# Editing a minibinder against 5-formyltetrahydrofolate cyclo-ligase

A phenylalanine on a strand, beside a glycine-rich loop, marks this site on 5-formyltetrahydrofolate cyclo-ligase from Bacteroidaceae. A 92-residue helical minibinder sits against it. All structures and binding effects here are computed, and none is measured.

Target sequence: MSQNNETKIDSYITALMTVYSPATNESDATHWFSTEDVYEAIKKIDPGTSVSLEDVYNSLLMGGFRFQPRPGTLGCEFRWMFKQK

Starting binder: MKEEIRKATKKRFKEYAELMGLPEFLAMMAEYAGKDEYWEGYSLEEKVEMAELQIEIFEDKKEEYPEYKEEIEKVIKELKKQRDKFKKALKQ

Here is the predicted structure of the unmutated complex.
Amino acid sequence: MSQNNETKIDSYITALMTVYSPATNESDATHWFSTEDVYEAIKKIDPGTSVSLEDVYNSLLMGGFRFQPRPGTLGCEFRWMFKQK
Amino acid sequence: MKEEIRKATKKRFKEYAELMGLPEFLAMMAEYAGKDEYWEGYSLEEKVEMAELQIEIFEDKKEEYPEYKEEIEKVIKELKKQRDKFKKALKQ
């Protein structure tokens, strides 16, 4: 069950990486997604999944993506820096 | 008004601390709180209010997590630097 979710999240991140690559700096970022944005996208593809926010966070980190505060967000809004291929 | 923003900010910081782990969240806050880009797009009054709110939140975290006192003090130091900068600009 949790192993299946980890396997599924890896496949979703792999699919994501066919469209986006990790941006390594702010000037390369074309999109700034929250962890929840990615989670909701996964839920749209597989509504029955039990993937958690922590699963998404860890898989994005392992995929080389960077999570940091977005400029101009007083509430300290952390986002993933994505570069659209 | 302020209370709604206070509650939302506290909830957001708690969520990030839980997601990233507290020491990593604190290190990131210490890095970014002193950067002007973090604050851009807001009036000086809004910047002062948010800086004072965030200082209060992290002062409470010092009591809750004494094992991370030094890390939390780094965040507070950066926030106070920015608050004082904004206060000076506001009074000129």

Each round edits the baseline, the best binder so far, and is compared with it.

## Round 1: Tyr32 to Ile

Binder Tyr32, on helix 2, hydrogen-bonds to target Gln68 and lies against it and Pro69. With Ile, computed binding goes down sharply. No reliable complex emerges, so the cause could be loss of the ring or the hydroxyl.

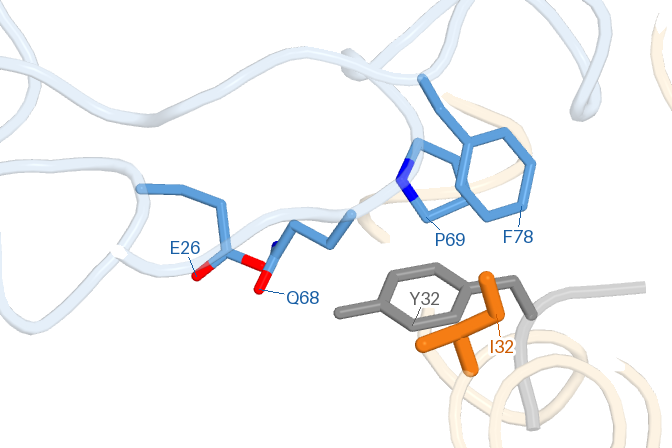
Tyr32 (gray) to Ile (orange), with target Gln68, Pro69 and Phe78 in blue. Each close-up shows one of several predicted models, with close polar atoms joined by dashes; the discussion ignores those that don't recur across predictions.

## Round 2: Leu19 to Asp, Glu37 to Gly

Leu19, on binder helix 1, nestles among target Thr35, Leu53, Tyr57 and Phe67. Binder loop residue Glu37 touches target Pro71 and shares a backbone hydrogen bond with Gly72. Predicted affinity decreases greatly, and the binder's placement becomes uncertain. Charge in a hydrophobic patch and a looser loop are both plausible causes.

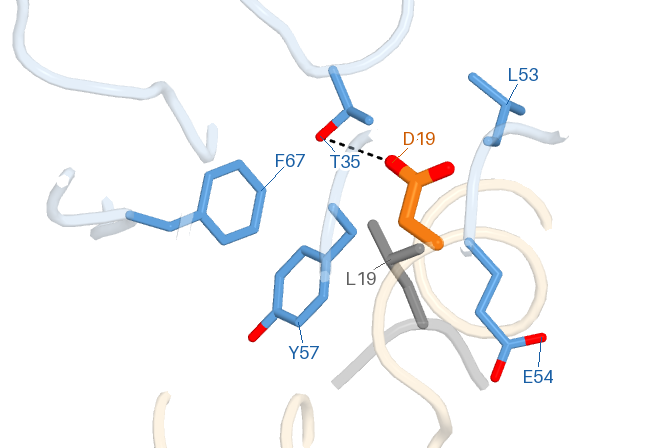
Leu19 to Asp, with target Thr35, Leu53, Tyr57 and Phe67.

## Round 3: Phe25 to Met

Binder Phe25, on helix 2, meets target Phe78. The Met variant is predicted to bind more weakly. Its docking is unresolved, but a flexible chain may replace ring-to-ring contact poorly.

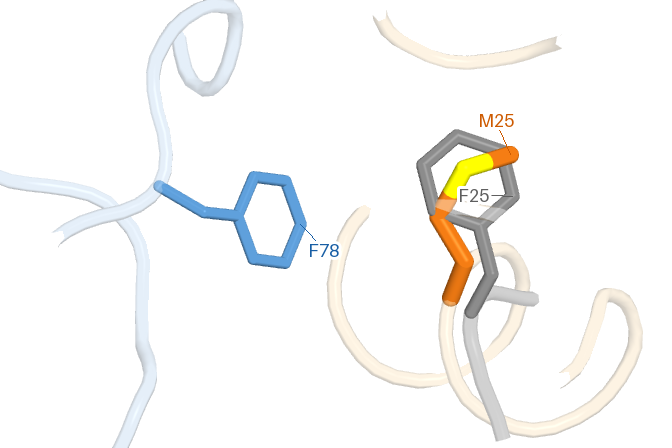
Phe25 to Met, with target Phe78.

## Round 4: Tyr16 to Ile

Binder Tyr16, on helix 1, touches target Phe67, Glu77 and Phe78 and hydrogen-bonds to the Phe78 backbone. With Ile, predicted affinity increases, giving a new baseline. Ile16 contacts target Cys76 and Phe78 without that bond. Binder Thr9 now reaches target Cys76, and binder Phe13 and Tyr38 reach target Gly75, suggesting that the smaller side chain lets the target loop settle closer.

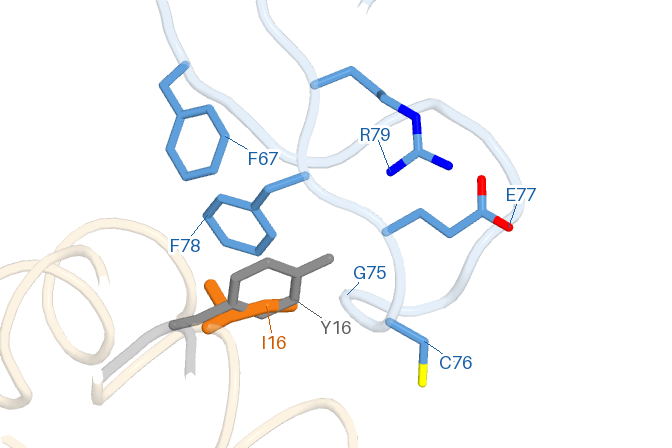
Tyr16 to Ile, with target Phe67, Cys76, Glu77 and Phe78.

## Round 5: Leu19 to Arg, Tyr32 to Asp

Binder Leu19 occupies the patch around target Tyr57, while binder Tyr32 covers target Gln68 and Pro69. The predicted effect is strongly negative, with no dependable binding geometry. Both edits put charge where nonpolar surfaces met, so either could be responsible.

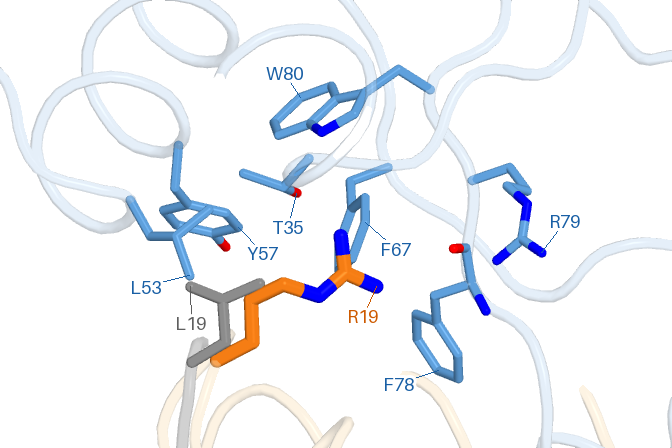
Leu19 to Arg, overlaid on the earlier design's pose, with target Leu53, Tyr57 and Phe67.

## Round 6: Met29 to Asp

Binder Met29, on helix 2, rests against target Gly75 and Phe78. Asp is expected to reduce affinity greatly. The new contacts are uncertain, but a short carboxylate probably sheds water here without gaining a partner.

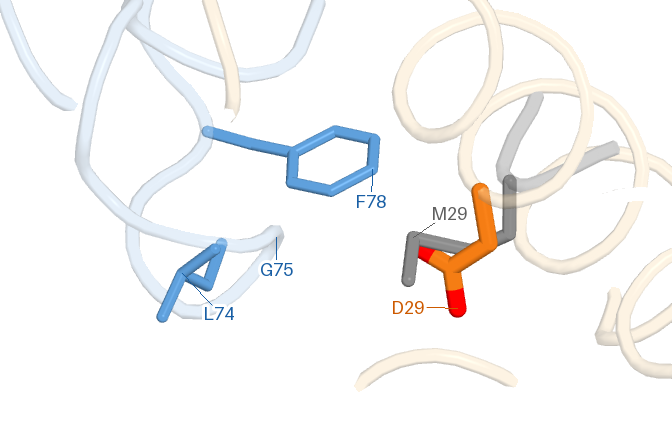
Met29 to Asp, overlaid on the earlier design's pose, with target Leu74, Gly75 and Phe78.

## Round 7: Glu37 to Ile

Binder Glu37 touches target Pro71 and bonds to the Gly72 backbone. With Ile, computed binding is about the same, and the baseline stays. Ile keeps both interactions and adds contact with target Glu26. A bond between backbones presumably depends little on the side chain.

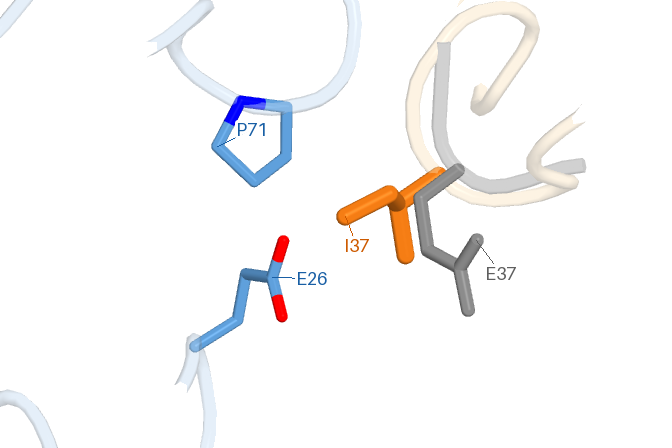
Glu37 to Ile, with target Glu26 and Pro71.

## Round 8: Met50 to Ala

Binder Met50 reaches from helix 3 to target Leu74. Shortening it to Ala sends computed binding steeply down. No clear docking remains, and Ala is probably too short to support the leucine.

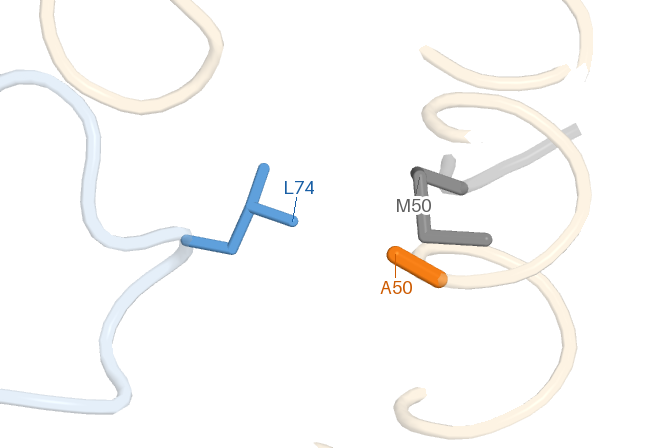
Met50 to Ala, with target Leu74.

## Round 9: Tyr32 to Ile

This edit recurs on the Ile16 baseline, where binder Tyr32 still meets target Gln68 and Pro69. Predicted affinity again decreases greatly, leaving the complex ill-defined. Ile16 evidently cannot compensate.

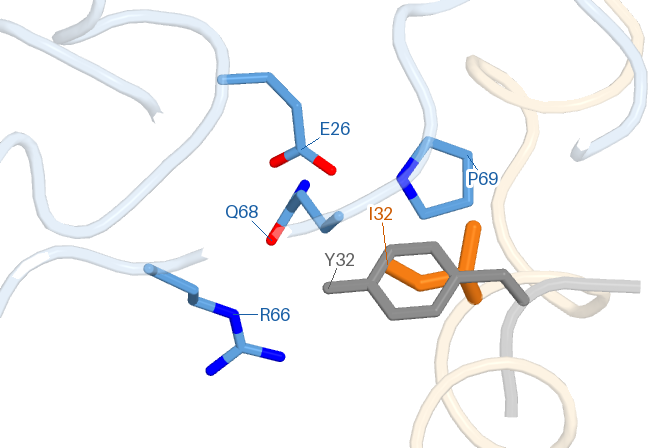
Tyr32 to Ile, with target Arg66, Gln68 and Pro69.

## Round 10: Met29 to Tyr

Tyr replaces binder Met29 beside target Gly75 and Phe78. The variant is predicted to bind far more weakly and cannot be placed reliably. The ring may be too bulky. Together with the Asp result, this suggests a space suited to a flexible, nonpolar chain.

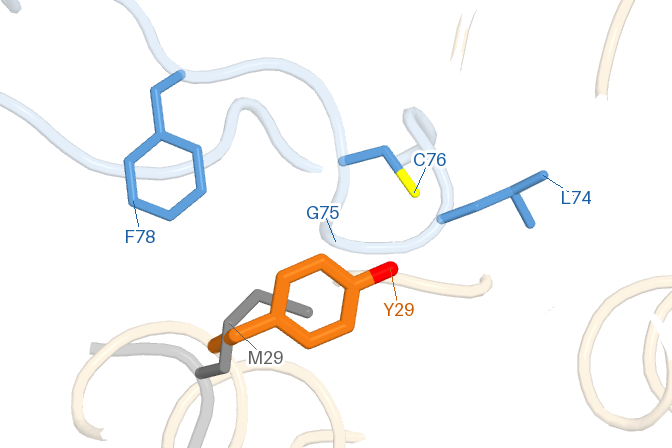
Met29 to Tyr, with target Gly75, Cys76 and Phe78.

## Round 11: Tyr32 to Phe

This edit removes the hydroxyl of binder Tyr32, which hydrogen-bonds to target Gln68 beside Pro69. Computed binding goes up, and Phe32 joins the baseline. It still lies against both target residues. Given the Ile results, the ring seems to matter more than the hydrogen bond.

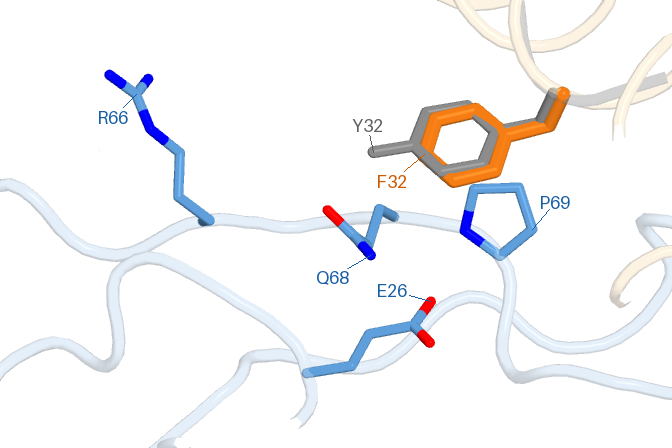
Tyr32 to Phe, with target Arg66, Gln68 and Pro69.

## Round 12: Gln54 to Glu

Binder Gln54, on helix 3, hydrogen-bonds to the backbone of target Leu74. The predicted effect of Glu is strongly negative. It only grazes target Gly75, and binder Thr9 and Phe13 lose their loop contacts, although binder Arg12 gains target Glu77. The backbone probably needs the amide's hydrogen-bond donor, which a carboxylate lacks.

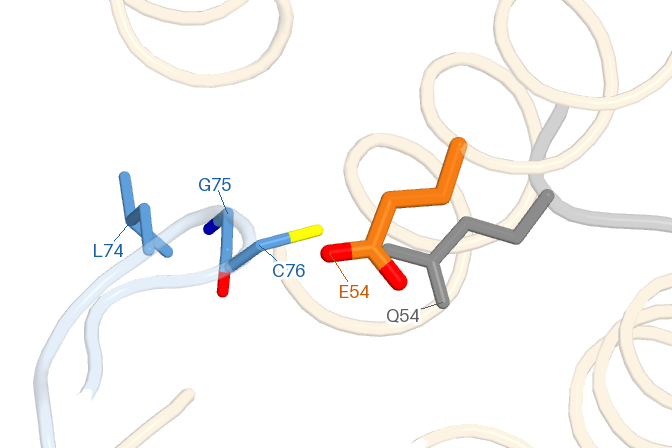
Gln54 to Glu, with target Leu74, Gly75 and Cys76.

## Round 13: Arg12 to Tyr

Binder Arg12, on helix 1, touches target Cys76 and bonds to its backbone, near the target's similarly charged Arg79. With Tyr, predicted affinity decreases sharply. Tyr touches target Cys76 and Glu77 without the bond. Binder Ile16 and Met28 gain contacts, but Thr9 and Phe13 lose the target loop. Arginine's bond may outweigh any repulsion.

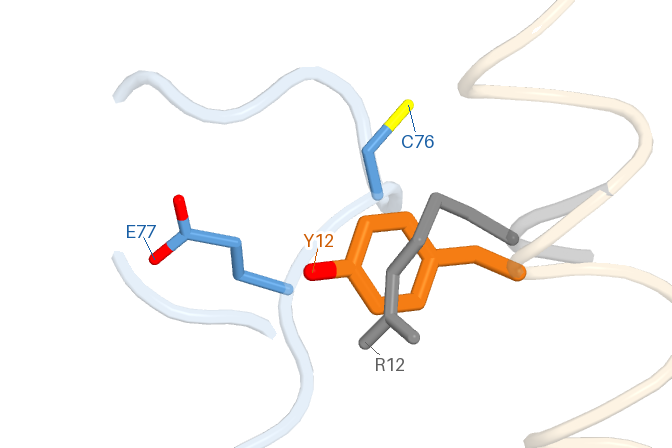
Arg12 to Tyr, with target Cys76 and Glu77.

## Round 14: Phe32 to Ser, Gln54 to Asn

Binder Phe32 covers target Gln68 and Pro69, and binder Gln54 bonds to target Leu74. Together the edits are expected to reduce affinity greatly. No trustworthy arrangement emerges. The missing ring, the shorter amide or both could explain it.

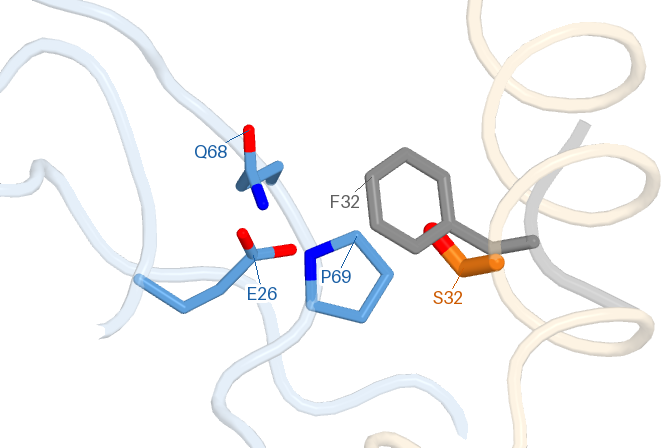
Phe32 to Ser, with target Glu26, Gln68 and Pro69.

## Round 15: Leu19 to Ile

Binder Leu19 contacts target Thr35, Leu53, Tyr57 and Phe67. With its isomer Ile, computed binding goes down. Only the Tyr57 contact survives, though binder Met28 gains target Pro69. Branching nearer the backbone apparently fills this patch less well.

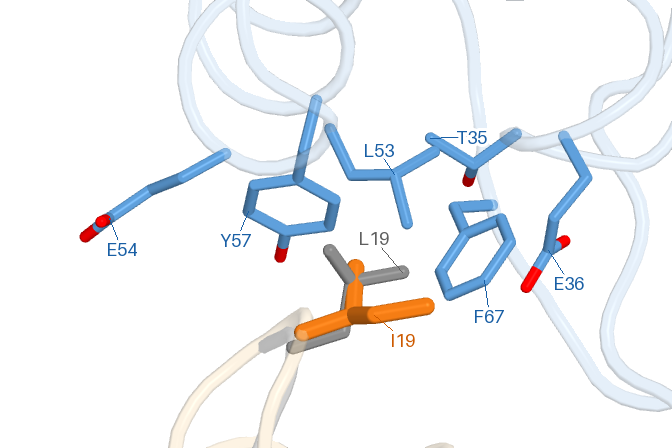
Leu19 to Ile, with target Thr35, Leu53, Tyr57 and Phe67.

## Round 16: Tyr38 to Phe

Binder loop residue Tyr38 touches target Leu74 and Gly75 and bonds to the Leu74 backbone. The Phe variant is predicted to bind much more weakly. It keeps both contacts and bonds to Leu74 through its own backbone. Binder Arg12 shifts its bonding from target Cys76 to Leu74 and Gly75, and other helix 1 contacts rearrange. The hydroxyl may therefore keep the target loop aligned.

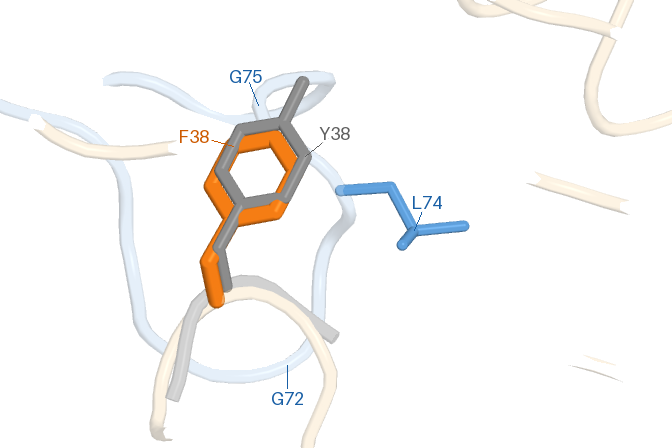
Tyr38 to Phe, with target Gly72, Leu74 and Gly75.

## Round 17: Met1 to Gly, Glu37 to Ser

Binder Met1 has no lasting target contact, while binder Glu37 meets target Pro71 and Gly72, close to Glu26. The predicted effect is positive, and both edits enter the baseline. Gly1 remains unengaged, and Ser37 keeps the Pro71 contact and Gly72 bond. Reduced charge repulsion could contribute, but Ile also removed the charge without a gain. The contacts leave the result unexplained, and neither edit can be credited alone.

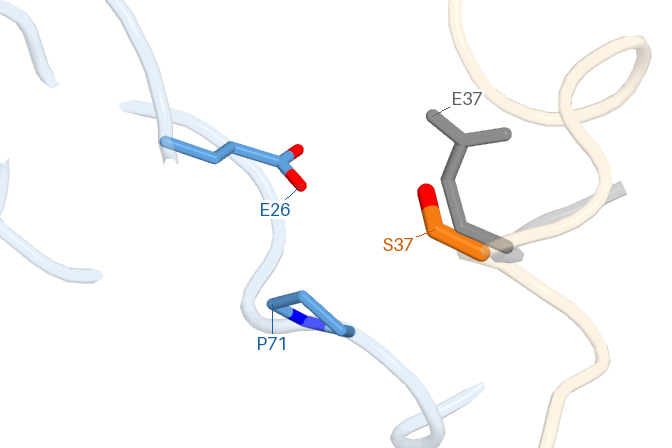
Glu37 to Ser, with target Glu26 and Pro71.

## The resulting design

The best design carries Met1 to Gly, Tyr16 to Ile, Tyr32 to Phe and Glu37 to Ser. It is predicted to bind far more tightly than the starting binder, with a confidently modelled interface.

Final binder: GKEEIRKATKKRFKEIAELMGLPEFLAMMAEFAGKDSYWEGYSLEEKVEMAELQIEIFEDKKEEYPEYKEEIEKVIKELKKQRDKFKKALKQ

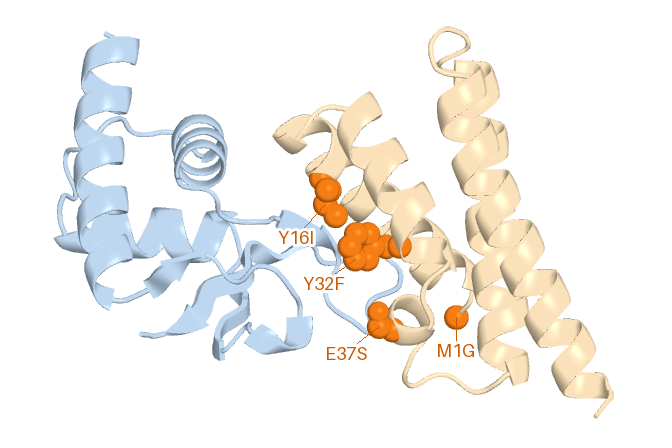
The final complex, with the target pale blue, the binder pale orange and changed side chains as orange spheres.

## What this target wants

Around target Phe78, the predictions favor closely fitted nonpolar binder residues: Ile over Tyr at 16, Phe over Met at 25, and Met over Asp or Tyr at 29. Binder Leu19 suits the patch around target Tyr57 better than Ile does. Target Gln68 and Pro69 favor a ring at binder position 32, preferably Phe.

Along the target's Leu74 to Cys76 loop, the predictions favor the binder's long Met50 and the hydrogen bonds that its Arg12, Tyr38 and Gln54 make to the target backbone. Binder position 37 is more tolerant, keeping its backbone bond as Glu, Ile or Ser. The changes to avoid are adding charge at nonpolar contacts, shortening Met50, losing the ring at 32 and removing the donors that hold the loop.